The target was a copper chaperone from Actinomycetes, or possibly one domain of it. The binding site covered two helical stretches and their adjoining loops, and the binder was an antibody Fv. The structures and binding effects described here, however plausible, were computed rather than measured.

Target sequence: MDTLVLRVSGMSCGGCEQRIGAVLRRVEGVREVAADHTTGAVRVHVGSALLDRGVLAERLESAGYEVVEGTGR

Starting design: VH: QVQLVESGGGVVRPGRSLRLSCAASGFTFSESGMNWVRQAPGKGLEWVAYIFPSGGKKYYRDSVKGRFTISRDDSKNTLYLQMNSLRTEDTAVYYCARSVQLQSPDSPYMGFGLVWGLGTTVTVSS VL: DIVMTQSPLSLSVTPGEPASISCRSSQSLSEGDIPFDLDWYLQKPGHSPQLLIYLVSNRASGVPDRFSGSGSGTEYTLKISRVEAEDVGVYYCMQSSLFPLTFGQGTKLEIK

Structure prediction before any mutation:
């Protein structure tokens, strides 16, 4: 069971945090989501080793939130 | 007073190309995601493409993938749509549209909306 | 893709009377109490579309309070409490929960 962390731009308030959570919880394998509009961080608790950052990033971008390169870069 | 002014429309034969431009003013262009939306004569609205503020990720409706390219030049405050291999079903008024995030006065939730340009007409006919 | 279905496709209304337009989505535009984006646009004759309602029920700046939006899940409604001559045009619902953005077919409102 892993935690994935992404960073997004365009998250300007607490309502965006809730919307991001709702968007990602529809992805199979996602258990919990925490978003923080002050940092742009999106933490995702997953129950499947096959669910990766690329799947989550595509879903966020499909919902209009640009995933920025935050980890290791 | 946001303004979005499209240009580059015209009459062309199928298989040809056109490049549309959208001149933007009254907002920080580099911070906005941008869209193209089209409307065939006498028909409804149809989203075509979106580009993020960074210019790095782009989304297209399926029927235009591989033929159309959305792009932006932030130094000129201009959005583009390169339309290749045009078909008669691409005939439409093309609108440039700015994506905006909107505060809800009665809840913590943010809304999303489009602010539309004036439109430019593309006619593809034999 | 999320399919948006409007009804009716055409309305003819006497000035001062109410109007109601429905929009149904092929999948839910909410999760629990958390709404996703459902907008309403008006395209007046000869003009570009303009935003009327965002996030289901919020009026855009300058929109008269005779316009109201409501709904949840897959069912959404735009109401005009007293139609005026300036309200003629085509009304569109739009979802922006996921790309591709999708619109209803449009509802043409005319004055009798």
């Amino acid at each position: 069971m892993d935690t994935l962390v992404l960073r997004v731009s365009g998250m300007s308030c607490g309502g965006c945090e809730q919307r991001i959570g709702a968007v990602l919880r529809r992805v199979e394998g996602v258990r919990e989501v925490a978003a923080d509009h002050t940092t742009g961080a999106v933490r995702v608790h997953v129950g499947s080793a096959l669910l990766d950052r690329g799947v989550l990033a595509e879903r966020l971008e499909s919902a209009g939130y640009e995933v920025v390169e935050g980890t290791g870069r | 007073q946001v303004q979005l002014v499209e240009s580059g429309g015209g009459v062309v034969r199928p298989g040809r190309s056109l490049r549309l431009s959208c001149a933007a003013s009254g907002f920080t262009f580099s911070e906005s995601g941008m869209n193209w939306v089209r409307q065939a004569p006498g028909k409804g609205l149809e989203w075509v493409a979106y580009i993020f503020p960074s210019g790095g990720k782009k989304y297209y409706r399926d029927s235009v993938k591989g033929r159309f390219t959305i792009s932006r030049d932030d130094s000129k405050n201009t959005l583009y749509l390169q339309m290749n291999s045009l078909r008669t079903e691409d005939t439409a008024v093309y609108y440039c549209a700015r994506s905006v995030q909107l505060q809800s006065p009665d809840s913590p939730y943010m809304g999303f909306g489009l602010v539309w340009g004036l439109g430019t007409t593309v006619t593809v006919s034999s | 893709d999320i399919v948006m279905t409007q009804s009716p496709l055409s309305l003819s209304v006497t000035p001062g009377e109410p109007a109601s337009i429905s929009c149904r989505s092929s999948q839910s535009l909410s999760e629990g109490d958390i709404p996703f984006d459902l907008d309403w646009y008006l395209q007046k004759p000869g003009h570009s579309p303009q935003l009327l309602i965002y996030l289901v029920s919020n009026r855009a700046s300058g929109v008269p309070d005779r316009f109201s939006g409501s709904g949840s899940g897959t069912e959404y409604t735009l109401k005009i409490s007293r139609v005026e001559a300036e309200d003629v045009g085509v009304y569109y619902c739009m979802q922006s929960s996921l790309f591709p953005l999708t619109f209803g077919q449009g509802t043409k409102l005319e004055i009798k």

Residues are numbered sequentially along each chain. One target helix presented Arg19, Arg25 and Arg26 around the nonpolar Ala22 and Val23, and mainly faced VL. The other helix and the loop after it presented Glu61 and Glu66 to CDR-H2, and Ser62 and Ala63 to CDR-L3. CDR-H3 covered the region around target Cys13 and Cys16. The starting design served as the first running best.

## Trial 1

VL E31M and VL S97E were assessed together, and the verdict was a predicted loss. VL Glu31 had formed a salt bridge with target Arg25, while VL Ser97 had only grazed target Arg19, Ser62 and Ala63. The variant could not be placed reliably on the target. Methionine cannot form a salt bridge, which may have contributed, but neither substitution was isolated.

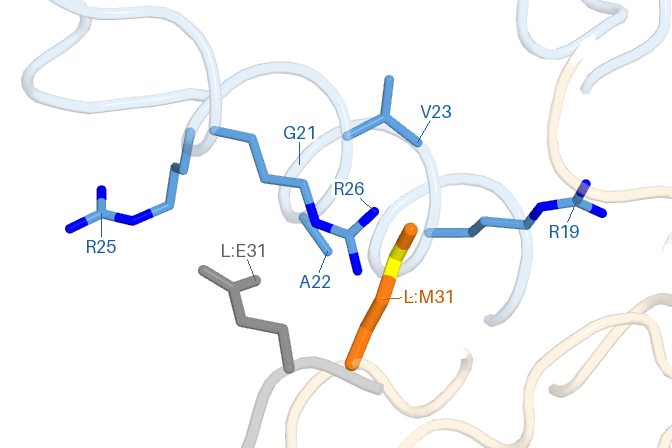
VL E31M near target Ala22, Arg25 and Arg26, with the old side chain gray, the new one orange and target residues blue. Each close-up shows one of several predicted models, with close polar atoms joined by dashes; the description keeps to bonds found in a majority of the models.

## Trial 2

The variant with VH F52Y and VL E31K showed a predicted affinity loss. VH Phe52 had rested against target Glu61, Gly64, Tyr65 and Glu66, and no dependable binding geometry emerged after the change. Lysine at VL 31 would be expected to repel target Arg25, although the added hydroxyl at VH 52 could also have been unfavorable.

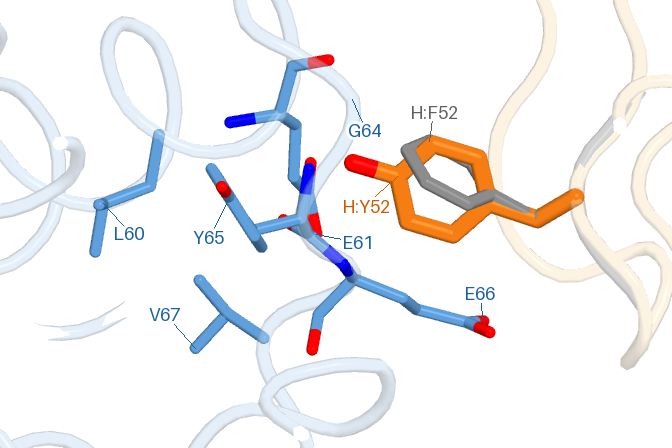
VH F52Y, overlaid on the earlier pose, near target Glu61, Gly64, Tyr65 and Glu66.

## Trial 3

VL S97L was predicted, relative to the running best, to benefit binding, and was carried forward. Where serine had made only slight contact, leucine formed a backbone hydrogen bond to target Arg19. Because that bond used the main chain, the larger side chain may have helped by positioning CDR-L3. VH Met110 also gained contact with target Gly15, while several interactions were lost, including hydrogen bonds from VH Tyr109 to target Gln18 and from VL Ser30 to target Arg26.

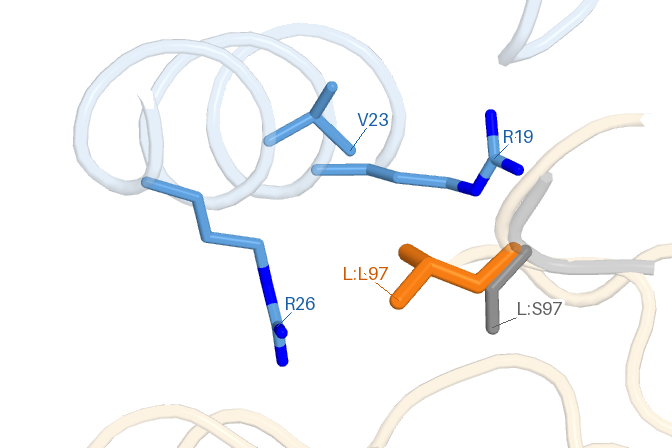
VL S97L near target Arg19, Val23 and Arg26.

## Trial 4

VL L97R was assessed, and the verdict was a large predicted loss. VL Leu97 had bonded to target Arg19 through its backbone, whereas the arginine variant had no reliable pose. A positive charge close to target Arg19 and Arg26 was plausibly repelled.

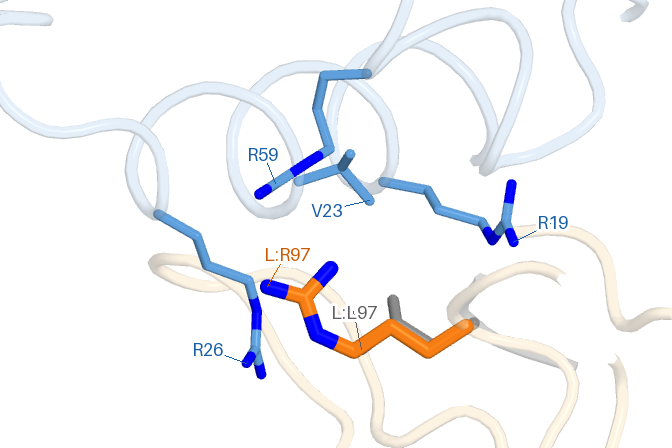
VL L97R, overlaid on the earlier pose, near target Arg19, Val23, Arg26 and Arg59.

## Trial 5

The variant with VH F112Q and VL D37M lost predicted affinity. Both original residues had lain against target Arg19, and VL Asp37 had also formed a salt bridge with it. The new contacts were uncertain. Removing the aromatic surface, the countercharge or both probably left this arginine less well accommodated.

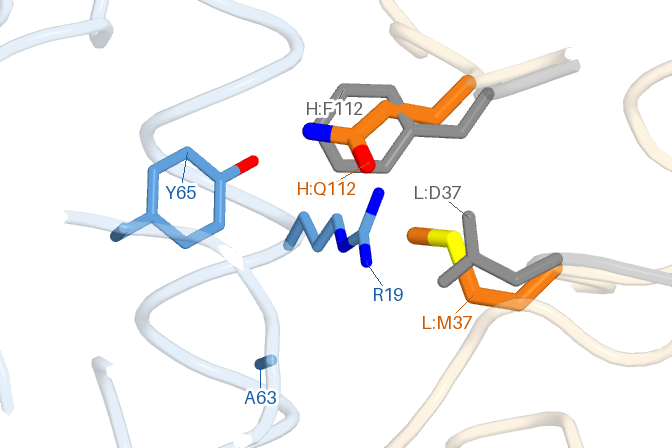
VH F112Q and VL D37M near target Arg19, Ala63 and Tyr65.

## Trial 6

VH F112Y was predicted to be neutral for binding relative to the running best, and was not kept. Tyrosine lay against target Arg19 as phenylalanine had. The shared ring apparently provided the contact, with little contribution from the hydroxyl.

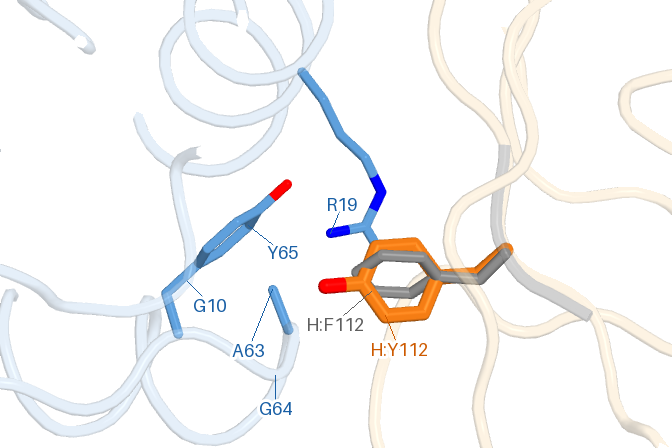
VH F112Y near target Arg19, Ala63 and Tyr65.

## Trial 7

For VL L97V, the verdict was a predicted loss. The backbone hydrogen bond to target Arg19 disappeared, and valine only brushed target Arg19, Arg26, Ser62 and Ala63. Nonpolar character alone therefore seemed insufficient. Valine is shorter than leucine and branches closer to the backbone, so it may have seated the loop differently.

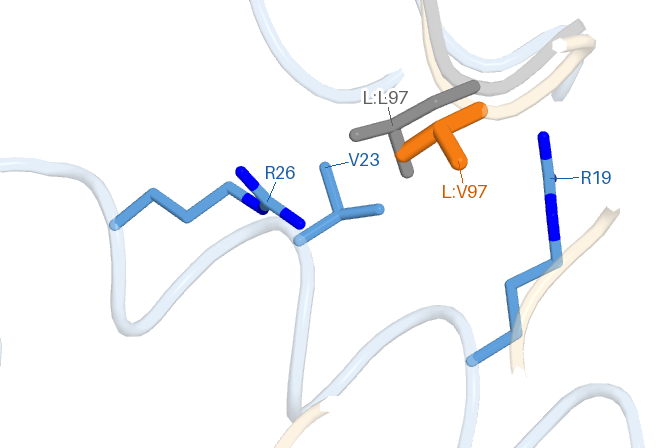
VL L97V near target Arg19, Val23 and Arg26.

## Trial 8

Variant VH K57Y showed a large loss of predicted affinity. VH Lys57 had run alongside target Glu61 and formed a salt bridge with it, and the tyrosine variant could not be positioned with confidence. As the only substitution, it suggested that this charge pair was important, although the bulk of the ring may also have interfered.

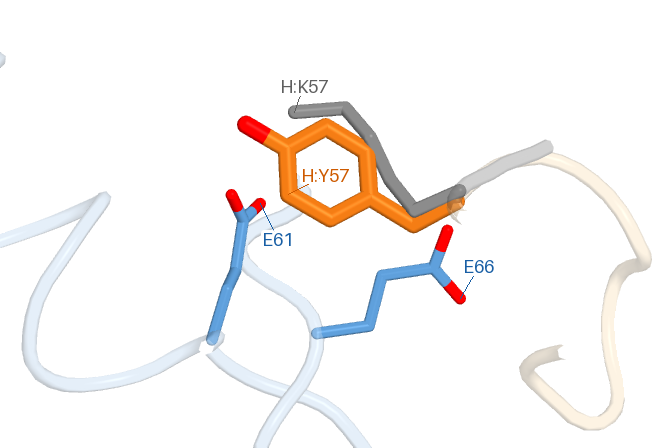
VH K57Y, overlaid on the earlier pose, near target Glu61 and Glu66.

## Trial 9

VH M110L was computed to be neutral for binding, and methionine was retained. Leucine preserved the contacts with target Cys13 and Cys16 but not that with Gly15. The cysteine region thus appeared to accept another aliphatic side chain, with no particular need for the methionine sulfur.

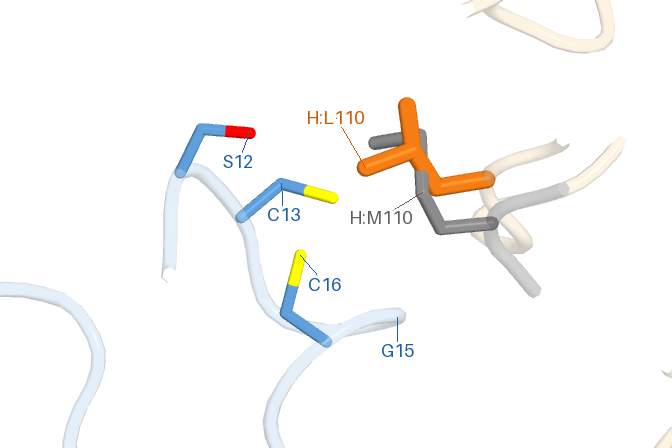
VH M110L near target Cys13, Gly15 and Cys16.

## Trial 10

VH M110V and VL S28R were assessed together; the verdict was a predicted gain, and both were carried forward. VH Val110 still touched target Gly15 and Cys16 but exchanged Cys13 for Arg19. VL Arg28 made the same backbone hydrogen bond to target Arg26 as serine had. The contacts changed only at the valine, but the gain could not be assigned to either substitution alone.

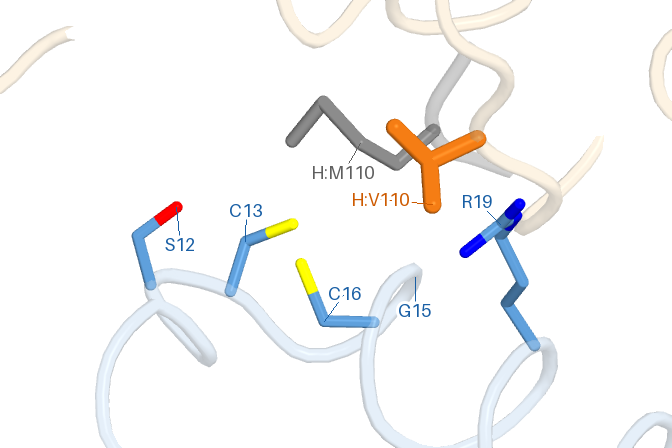
VH M110V near target Cys13, Gly15, Cys16 and Arg19.

## Trial 11

The variant with VH F52L and VH F112S showed a large predicted affinity loss. VH Leu52 kept contact with target Glu61 and Glu66 but no longer reached Gly64 or Tyr65. VH Phe112 had covered target Arg19 and Tyr65, whereas serine scarcely met Arg19. Elsewhere, CDR-H2 gained hydrogen bonds, while those from VH Gln101 to target Ser12 and from VL Ser96 to target Arg19 were lost. Reduced aromatic packing was a likely cause, though each ring's share remained unknown.

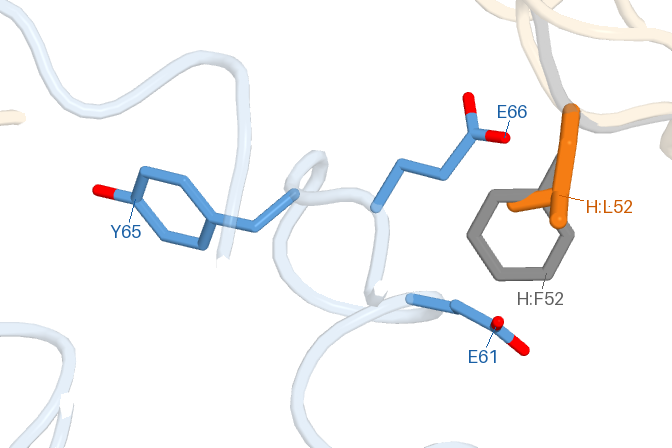
VH F52L, with the old binder overlaid on the new pose, near target Glu61, Tyr65 and Glu66.

## Trial 12

VH G56N was predicted to improve binding over the running best, and was adopted. Glycine and asparagine at this CDR-H2 position both made only marginal contact with target Glu66, so the contacts did not explain the gain.

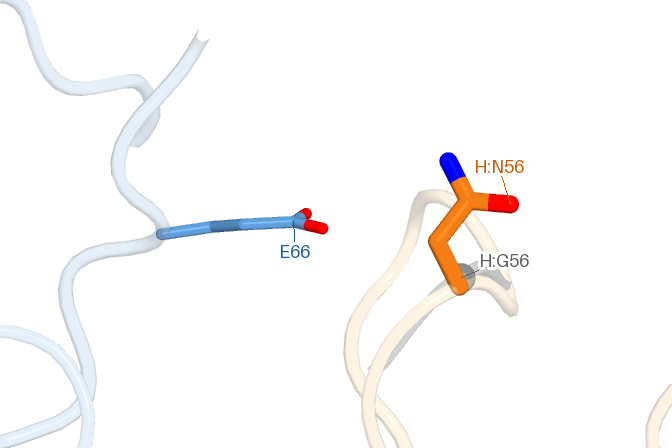
VH G56N near target Glu66.

## Trial 13

VH P108G was assessed; the verdict was a predicted gain, and it was kept. Proline had formed a main-chain hydrogen bond with target Gly15, whereas glycine only skimmed Gly15 and Gln18. Other CDR-H3 residues engaged more closely: VH Gln101 bonded to the backbone of target Gly10, the VH Ser107 backbone bonded to target Gln18, and VH Tyr109 met target Arg19. Removing the rigid proline ring may have let the loop settle against the target.

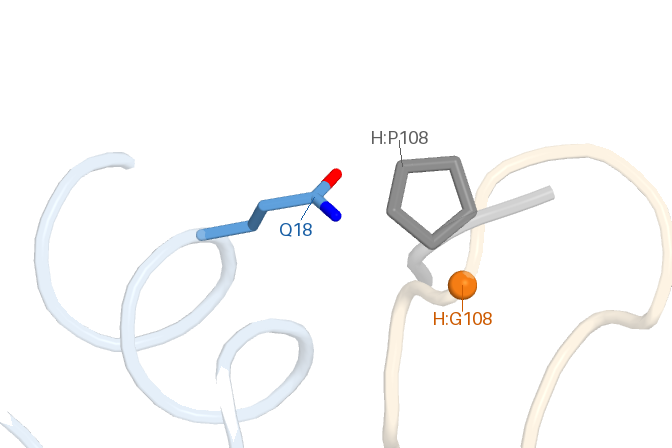
VH P108G near target Gln18.

## Trial 14

The variant with VH F52K and VL E31Y lost predicted affinity by a large margin. It had no trustworthy pose, and lacked both the ring that had lain over target Gly64 and Tyr65 and the carboxylate that had paired with target Arg25. Either removal could have been responsible, as both positions had also been altered in earlier losses.

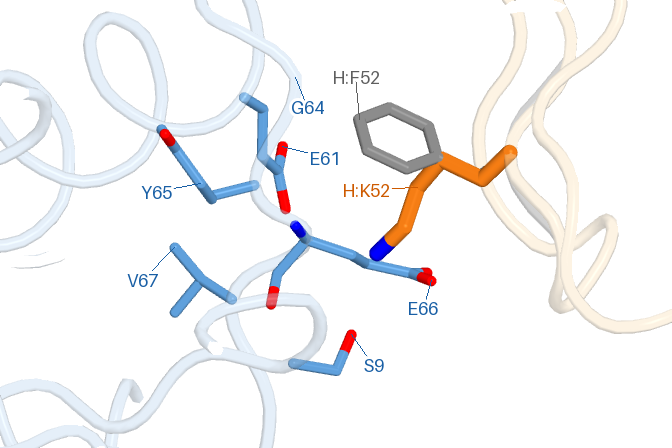
VH F52K, overlaid on the earlier pose, near target Glu61, Gly64, Tyr65 and Glu66.

## Trial 15

VL E31D was predicted to leave binding about level with the running best, and was not adopted. Aspartate preserved the salt bridge with target Arg25 and added contact with Ala22, while VH Tyr59 lost a hydrogen bond to the backbone of target Ser62. Negative charge seemed to matter more here than side-chain length.

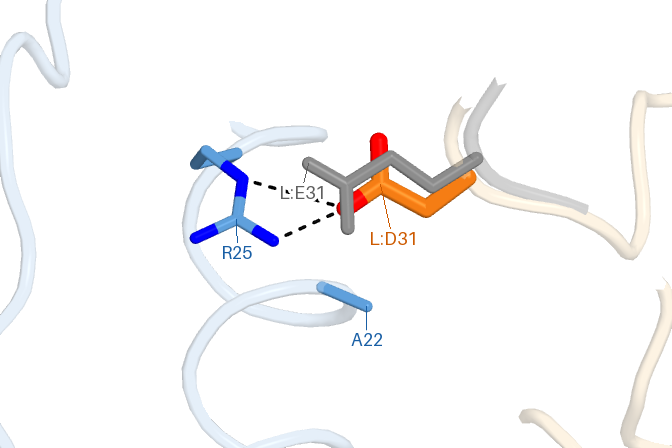
VL E31D near target Ala22 and Arg25.

## Trial 16

For VL F36L, the verdict was a predicted gain, and the variant became the running best. VL Phe36 had touched target Ala22, Val23 and Arg26 in the starting design but by this stage had no consistent contact. Leucine rested on target Ala22, and VL Leu97 gained contact with target Val23, although the bond from VH Tyr59 to target Ser62 was lost. The smaller side chain may have fitted this nonpolar patch more closely.

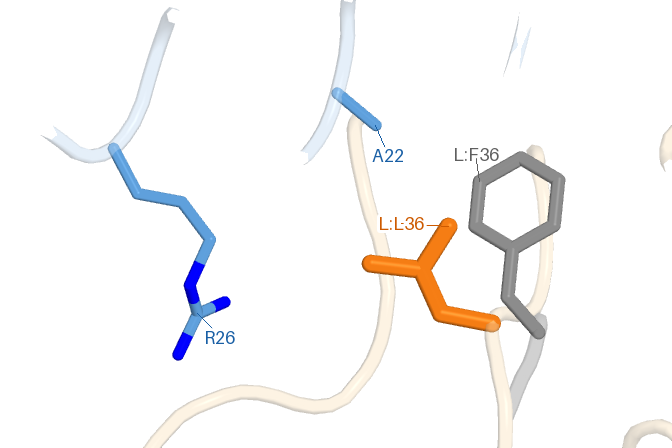
VL F36L near target Ala22 and Arg26.

## Trial 17

Variant VL E31D, now made in the presence of VL Leu36, showed parity in predicted affinity, and glutamate was retained. Both acids touched target Ala22 and paired with Arg25. The hydrogen bond from VH Tyr59 to the target Ser62 backbone was gained this time, having been lost in trial 15, which suggested that it had little influence.

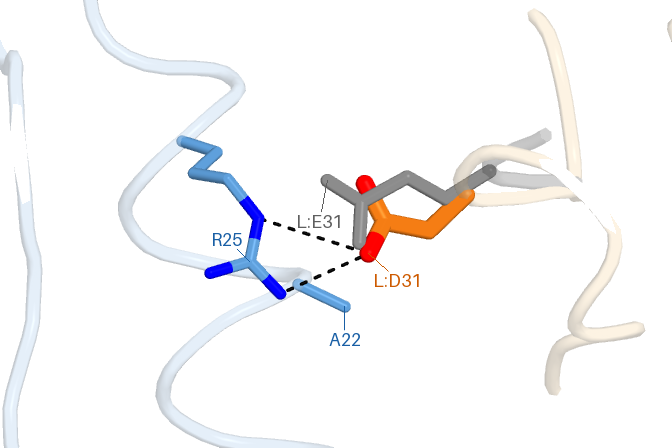
VL E31D beside target Ala22 and Arg25.

## Trial 18

VL R28Q was predicted to be neutral for binding relative to the running best, and arginine was retained. The backbone hydrogen bond to target Arg26 persisted, as it had with serine and arginine. A positive charge therefore seemed unnecessary at this CDR-L1 position.

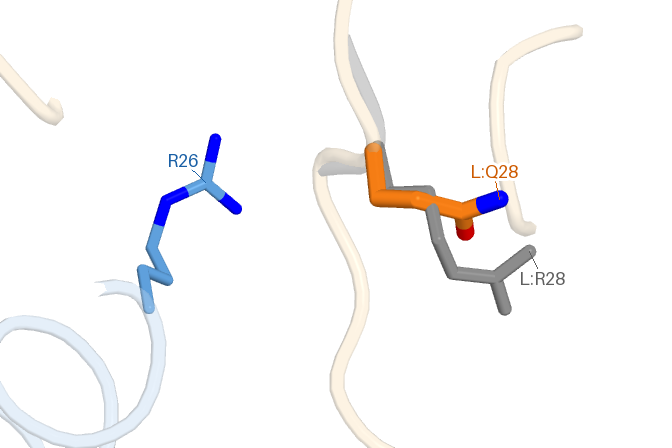
VL R28Q near target Arg26.

## Final design

The best design overall was that of trial 16, which carried VH G56N, P108G and M110V with VL S28R, F36L and S97L. It was predicted to bind far better than the starting design, and its interface was modelled with confidence.

Final design: VH: QVQLVESGGGVVRPGRSLRLSCAASGFTFSESGMNWVRQAPGKGLEWVAYIFPSGNKKYYRDSVKGRFTISRDDSKNTLYLQMNSLRTEDTAVYYCARSVQLQSPDSGYVGFGLVWGLGTTVTVSS VL: DIVMTQSPLSLSVTPGEPASISCRSSQRLSEGDIPLDLDWYLQKPGHSPQLLIYLVSNRASGVPDRFSGSGSGTEYTLKISRVEAEDVGVYYCMQSLLFPLTFGQGTKLEIK

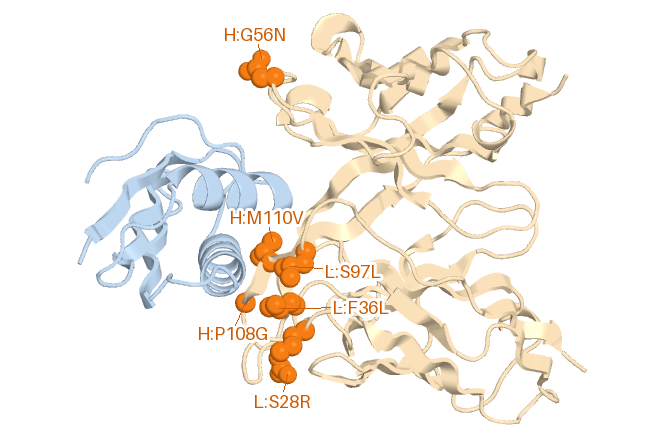
The final complex, with the target pale blue, the binder pale orange and side chains that differ from the start shown as orange spheres.

## What the predictions favored

The predictions favored complementary charges on both sides of the site: lysine at VH 57 for target Glu61, aspartate at VL 37 for target Arg19, and either acid at VL 31 for target Arg25. They also favored phenylalanine at VH 52 over target Gly64 and Tyr65, and phenylalanine or tyrosine at VH 112 against target Arg19. Of these features, only the lysine was removed in isolation, so support for the others was less direct.

Along the helix bearing target Ala22 and Val23, leucine was preferred at both VL 36 and VL 97. Near the target cysteines, the preferred CDR-H3 had glycine at VH 108 and an aliphatic residue at VH 110. Asparagine was favored at VH 56 for no evident structural reason, while VL 28 bonded through its backbone and tolerated change.

The predictions disfavored arginine or a short side chain at VL 97, tyrosine in place of VH Lys57, and combinations that removed the interface's acidic partners or the aromatic rings at VH 52 and VH 112.